# Substitutions in a nanobody designed against a FeoA family protein

The target was a FeoA family protein from Thermococcaceae.

Target sequence: MERLREALPLSKAREGILRIVHIAQEDVRTLRKLVSMGIMPGRRVEVLHRFPSYVIRVGNTTVALGEEVAGKIYVAAAKGEEET

Starting nanobody (numbered sequentially, like the target): QVQLVESGGGSVQAGGSLRLSCAASGNTLSTRAVGWFRQAPGKEREGVAALFSALGATYYADSVKGRFTVSLDNAKNTVYLQMNSLKPEDTALYYCAASRLWSYGNQLSPSQYDYWGQGTQVTVSA

Backbone model:
Amino acid sequence: MERLREALPLSKAREGILRIVHIAQEDVRTLRKLVSMGIMPGRRVEVLHRFPSYVIRVGNTTVALGEEVAGKIYVAAAKGEEET
Amino acid sequence: QVQLVESGGGSVQAGGSLRLSCAASGNTLSTRAVGWFRQAPGKEREGVAALFSALGATYYADSVKGRFTVSLDNAKNTVYLQMNSLKPEDTALYYCAASRLWSYGNQLSPSQYDYWGQGTQVTVSA
């Protein structure tokens, strides 16, 4: 699975600026909710806090995620890619 | 594990219509990208249409836009490709494909897809 070589779950990522590369969510309602908050592959995400829940920022939206949901969002370093 | 079986291929005169079906067994298709691809003799496999049902997103190659429609029946876990106004250039082996993960990139690229059917032949005569 070459697409996952350099990505790790958001639940294991350190604080900082990352990019969402894959989402493995299998629940339709949860997936649609993530998308409605701007959480989708290709988006830049800032991890603000990891305890007691995973608090992230995507665009102008700040979201708290539980561990199960965060564990299905795969991220990598936000290296040099266009955002706009 | 997703297994995909295409059906509905055949021969048709130019201007005609066909509907391809792709039945999936195993995991549901609603939270996956599902695509139709085609390969003519001597050519590379190319993306025709794709759907991400949970997001209401569809994608079409320019060459088929307005003529082909992709849809998903969640209850039957089956994706369809309605092909109208067929042209001889549409002659190819058509494949159904599904992704394991939702990834960034071109949803009409074969590299985005992990599960493939064996294909169904579509032949369009002048």

All structures and binding outcomes below are computed predictions, untested by experiment.

## T28->S

Binder T28, in CDR1, had no steady contact with the target. The serine mutant was predicted to bind better and became the best design so far. S28 made no contact either, but binder T31 gained a hydrogen bond to target E26. Removing a methyl group may have let the loop settle into a more favorable position.

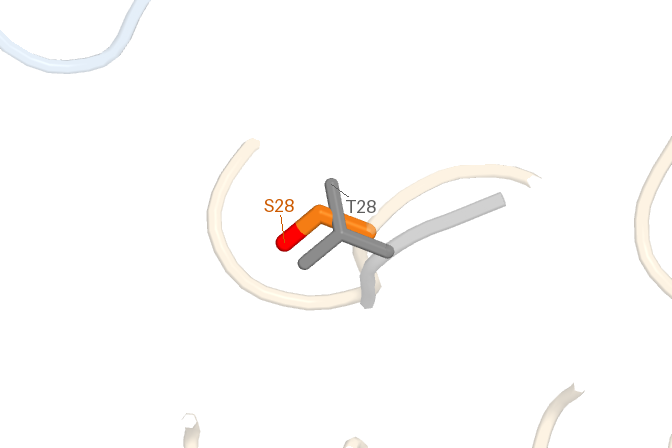
T28->S, with the old side chain in gray and the new one in orange; target residues, blue in the close-ups, are too distant to appear here. Throughout, dashed lines are the polar contacts of just the one model drawn; a bond that most other predictions lack is treated as absent in the text.

## L101->Y

In CDR3, binder L101 lay against target H22 and A24. This mutant ranked about level with the best design so far and was not kept. Tyrosine covered the same residues, although binder S103 lost its hydrogen bond to H22. The surface appeared to accept either an aliphatic or an aromatic side chain.

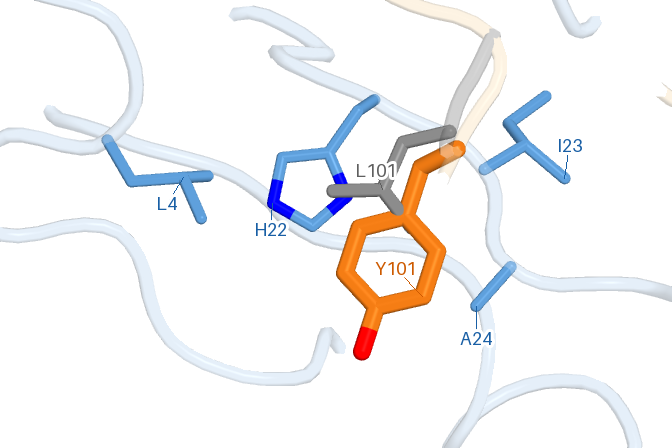
L101->Y beside target L4, H22, I23 and A24.

## A33->P

Binder A33, in CDR1, did not engage the target. Proline was predicted to boost binding greatly and was carried forward with S28. P33 also stayed off the target, and binder T31 lost its packing against target L31, so the contacts did not explain the gain. Proline restricts the backbone and may have held CDR1 in a suitable shape.

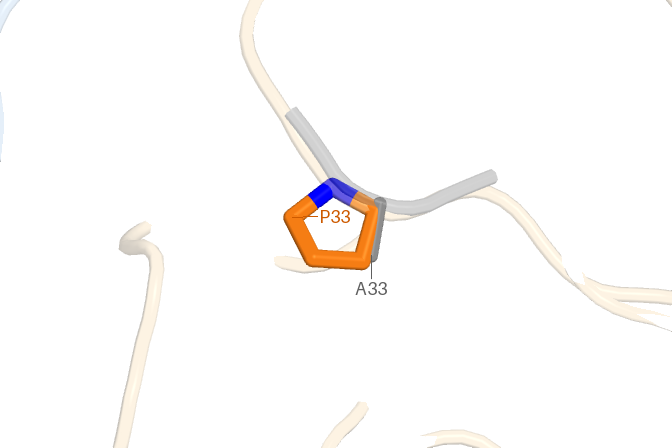
A33->P, with no target residue near enough to be drawn.

## L101->Y with P33 present

The tyrosine substitution was repeated on the proline-containing design, where binder L101 still rested on target H22 and A24. Predicted binding was essentially unchanged, and leucine stayed. Y101 kept the same partners, again suggesting that the ring offered little by itself.

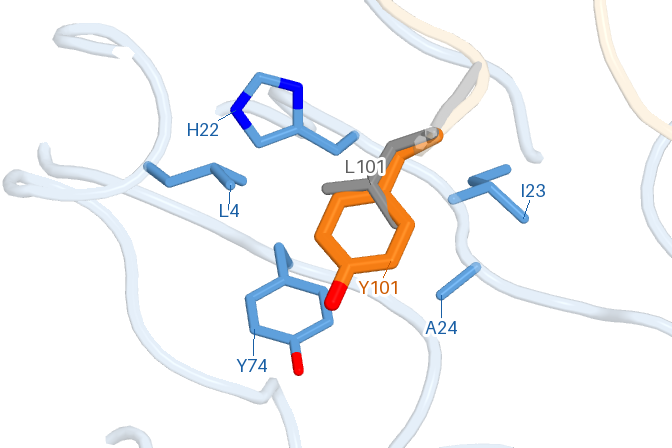
L101->Y near target L4, H22, I23, A24 and Y74.

## R100->D/S103->T/Y104->N

Among these CDR3 residues, R100 had no steady partner and S103 hydrogen-bonded to target H22. Y104 formed a backbone-to-backbone hydrogen bond with target V21 and packed against P41 and G42. The mutant ranked far worse and was dropped. It could not be placed on the target with confidence. Charge reversal, added branching and loss of the ring could each have contributed.

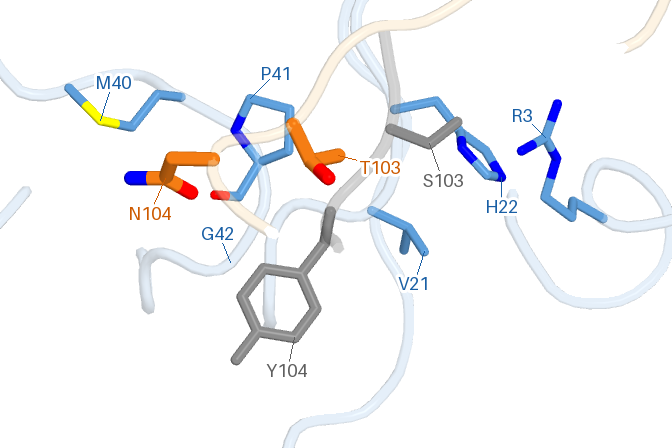
Y104->N and S103->T, overlaid on the earlier design's pose, with target R3, V21, H22, M40, P41 and G42.

## L55->G/Q112->M/D114->Y

Binder L55, in CDR2, packed against target helix residues L31 and V35. In CDR3, Q112 lacked a steady contact, while D114 formed a salt bridge with target R3. Together the substitutions were predicted to destabilize the complex severely, and none was kept.

G55 only grazed V35, and neither M112 nor Y114 engaged the target. Binder A54 lost its packing on target V28 and its backbone hydrogen bond to target R32, although it and binder T31 now touched target L31. Loss of leucine's hydrophobic cover on the helix was a plausible cause, but it was not isolated.

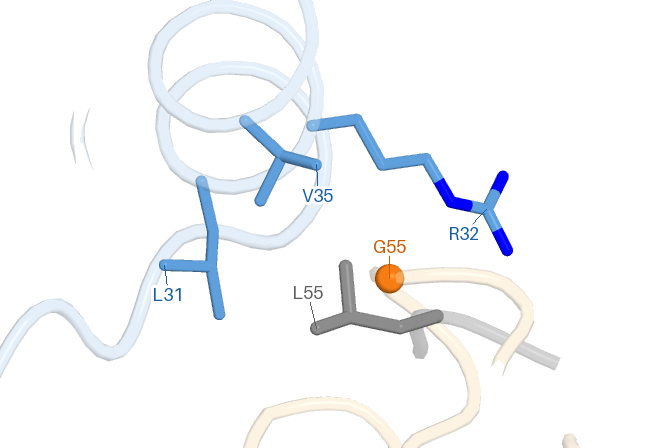
L55->G facing target L31, R32 and V35.

## R32->Y

Binder R32, in CDR1, formed a salt bridge with target E26. With tyrosine there, the design scored far below the best so far, so arginine was retained. Y32 found no steady partner, the binding pose shifted, and binder L55 came away from target L31. The charge pair, which tyrosine cannot reproduce, probably helped orient the nanobody.

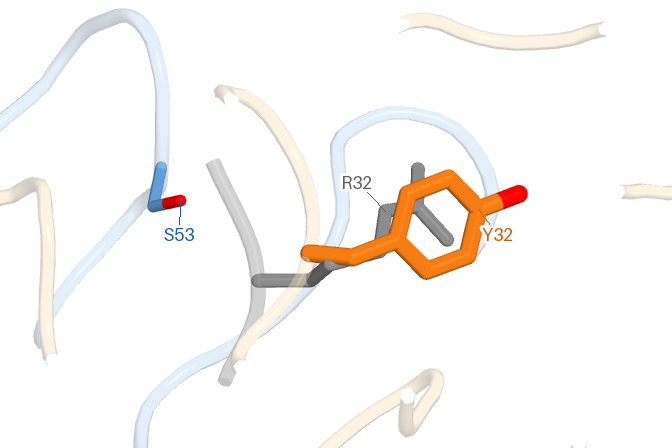
R32->Y near target S53, with the old binder overlaid on the new pose.

## T31->S/R32->N/S103->V

Binder T31 packed against and hydrogen-bonded to target E26, the salt-bridge partner of binder R32. Binder S103 hydrogen-bonded to target H22. This mutant was predicted to bind far worse and was discarded. No reliable pose emerged. It lacked both the positive charge at 32 and the hydroxyl at 103, so disruption in two loops may have been responsible.

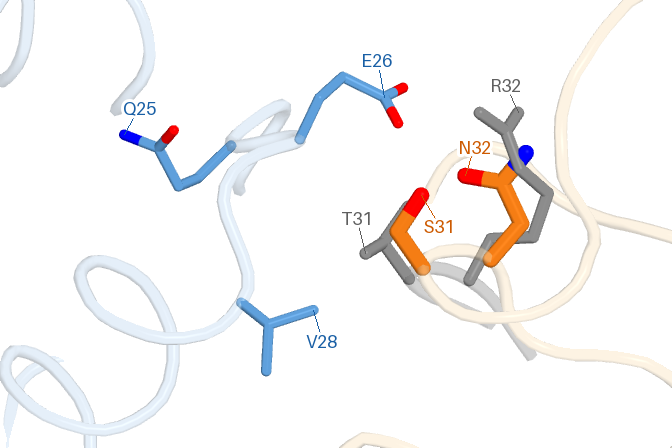
T31->S and R32->N, overlaid on the earlier design's pose, beside target Q25, E26 and V28.

## Q107->K

Binder Q107, in CDR3, had no persistent contact with the target. Lysine left the ranking much the same and was not adopted. K107 also found no partner, which probably explained the tolerance of its charge. The backbone hydrogen bond between binder Y104 and target V21 disappeared without an evident penalty.

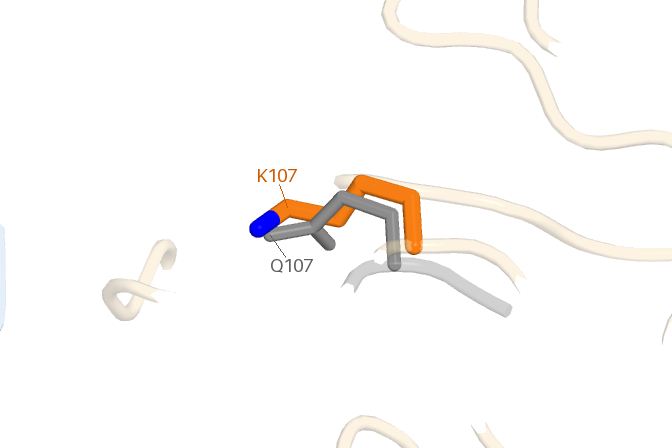
Q107->K, with no target residue within drawing range.

## R100->S

Binder R100, also in CDR3, made no steady contact with the target. Serine was predicted to diminish binding sharply, and arginine stayed. S100 made no contact either, leaving the loss unexplained by the interface. Arginine may have supported the loop's shape or contributed longer-range electrostatics, which would also fit the earlier mutant containing D100.

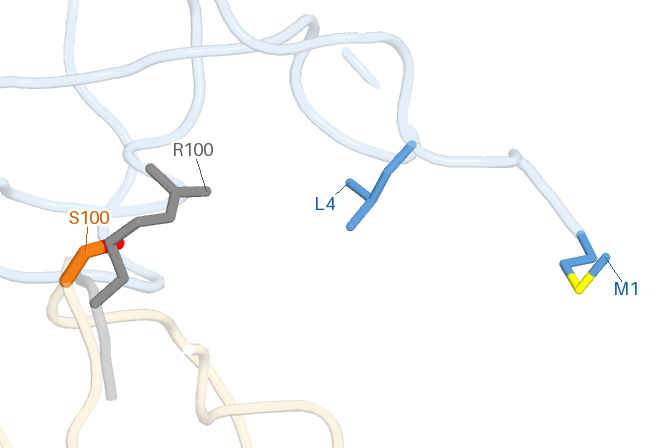
R100->S near target M1 and L4.

## R32->Y/S103->E/D114->Q

Binder R32 and D114 formed salt bridges with target E26 and R3, respectively, and binder S103 hydrogen-bonded to target H22. The combination ranked far worse and was set aside. Its placement on the target was uncertain. R32->Y had caused a large predicted loss alone, so the effects of the other substitutions could not be judged.

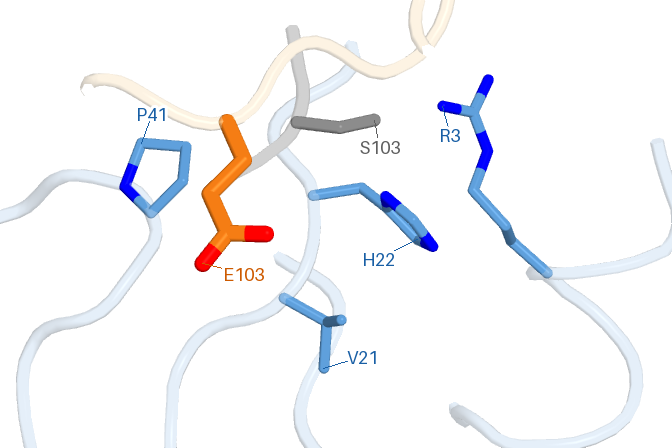
S103->E, overlaid on the earlier design's pose, among target R3, V21, H22 and P41.

## S103->T

Here only binder S103, the hydrogen-bond partner of target H22, was changed. The mutant scored below the best design so far and was not kept. T103 preserved the hydrogen bond and added packing against target R3 and H22. Extra contact was thus no guarantee of improvement; the branched side chain may have crowded the site or strained the loop.

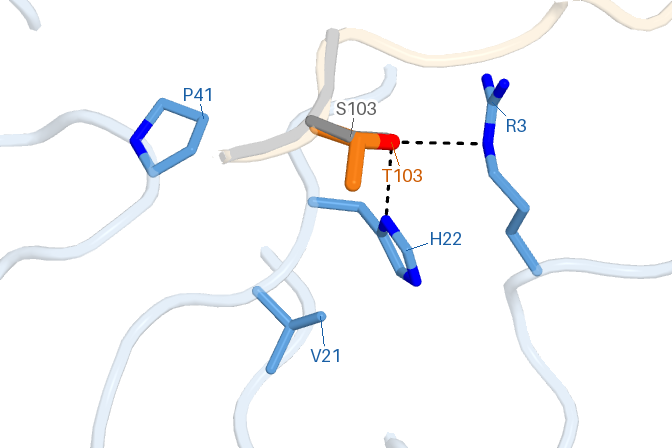
S103->T among target R3, V21, H22 and P41.

## S103->V

Valine, shaped like threonine but lacking a hydroxyl, next replaced the binder serine that bonded to target H22. Predicted binding was far worse, and S103 remained. The mutant had no dependable pose. Comparison with threonine suggested that branching was unfavorable here and that a wholly nonpolar side chain compounded the cost.

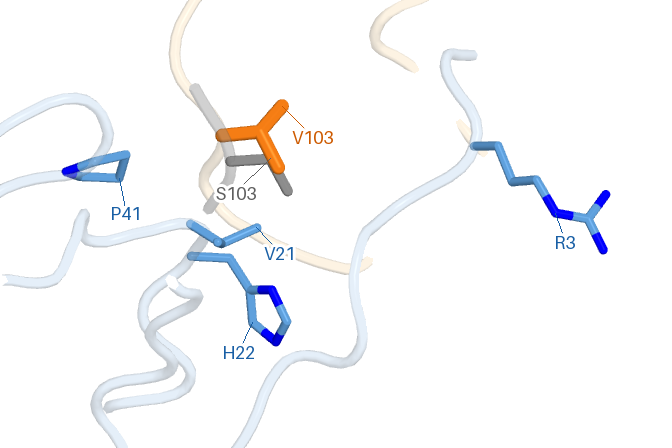
S103->V with target R3, V21, H22 and P41.

## A54->S

Binder A54, in CDR2, packed against target V28, and its backbone hydrogen-bonded to target R32. Serine was predicted to destabilize the complex and was not retained. Both interactions survived, so no lost contact accounted for the result. A hydroxyl beside the nonpolar valine may have shed water without gaining a partner.

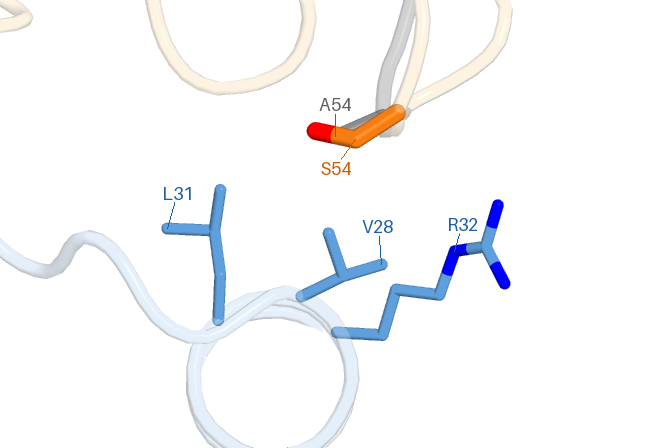
A54->S beside target V28, L31 and R32.

## F52->I/A57->S/L101->Y

In CDR2, binder F52 touched target L31, whereas A57 had no steady contact. Binder L101 lay on target H22 and A24. This mutant scored above the best design so far and replaced it, carrying all three substitutions forward.

Neither I52 nor S57 engaged the target, Y101 kept leucine's partners, and binder T31 regained its packing on target L31. Since L101->Y alone had been neutral, the gain probably involved CDR2, perhaps through a better fit against the helix. No single substitution could be credited.

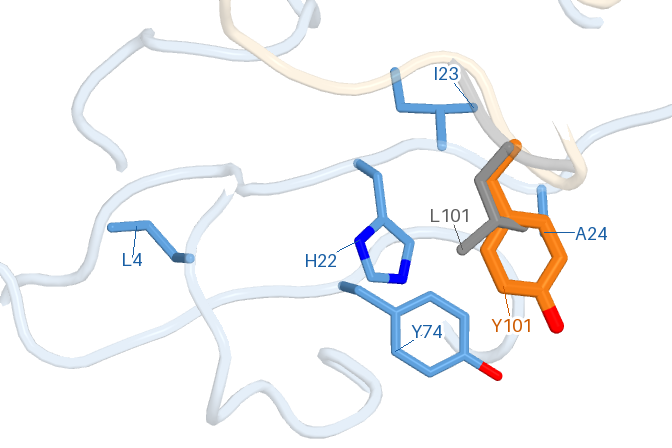
L101->Y alongside target L4, H22, I23, A24 and Y74.

## T31->S/Y101->F/Y104->L

Binder T31 now packed against target E26, V28 and L31, and Y101 against H22 and A24. Binder Y104 covered target P41 and G42 and shared a backbone hydrogen bond with V21. The mutant was predicted to bind worse and was not adopted.

S31 touched E26 and hydrogen-bonded to its backbone but lost V28 and L31. F101 kept its partners and added target L4. L104 retained the packing without the bond to V21. Reduced cover of the helix or loss of the ring at 104 may have mattered, but the effects were not separable.

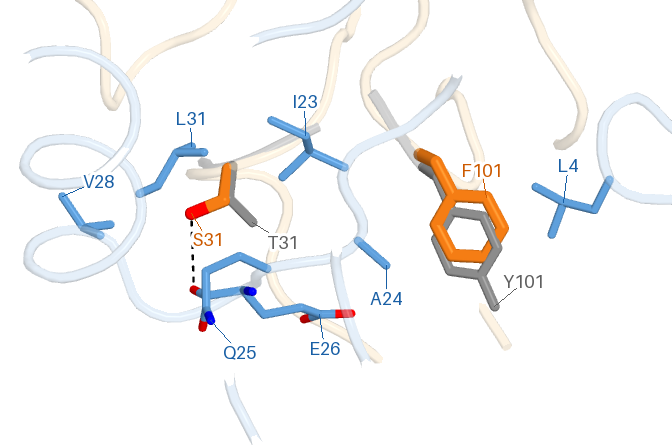
T31->S and Y101->F with target L4, I23, A24, Q25, E26, V28 and L31.

## D114->N

In the best design so far, binder D114 no longer formed a steady salt bridge with target R3. Asparagine made no appreciable difference to predicted binding, and aspartate was kept. N114 likewise had no partner, suggesting that the charge was dispensable in this background.

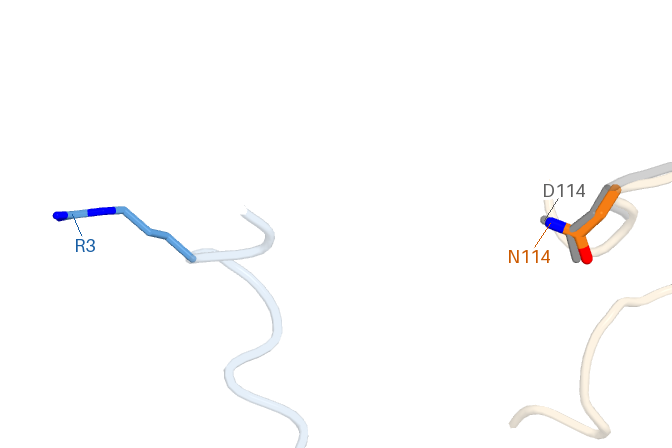
D114->N near target R3.

## The resulting design and the target's preferences

The best design overall carried T28->S/A33->P/F52->I/A57->S/L101->Y. It ranked far better than the starting nanobody, and its interface was predicted with confidence.

Final sequence: QVQLVESGGGSVQAGGSLRLSCAASGNSLSTRPVGWFRQAPGKEREGVAALISALGSTYYADSVKGRFTVSLDNAKNTVYLQMNSLKPEDTALYYCAASRYWSYGNQLSPSQYDYWGQGTQVTVSA

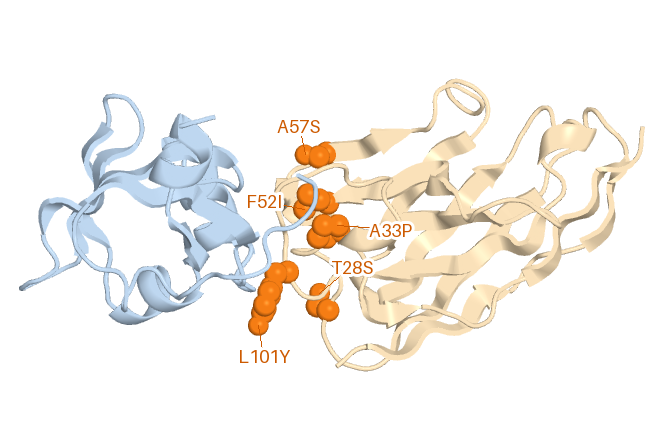
The final complex, with the target in pale blue, the binder in pale orange and the substituted side chains as orange spheres.

The predictions favored a large hydrophobic anchor in CDR3. Binder W102, which was never varied, packed against target I23, L31, V35, M40 and P41 and paired backbones with I23. Beside it, Y104 paired with target V21 and covered P41 and G42, while either leucine or tyrosine at 101 suited H22 and A24.

Along the target helix, the favored designs presented nonpolar groups: binder T31 against V28 and L31, a small A54 against V28, and L55 against L31, R32 and V35. Evidence for positions 31, 55 and 104 came only from combined substitutions. The clearest charge preference was for arginine at binder position 32, opposite target E26.

The predictions also favored S28, P33 and R100, although none steadily touched the target, and an unbranched serine at 103. They argued against removing either arginine, placing a branched residue at 103 or adding a hydroxyl at 54. The largest predicted gain came from proline at 33, suggesting that loop shape deserves as much attention as direct contacts.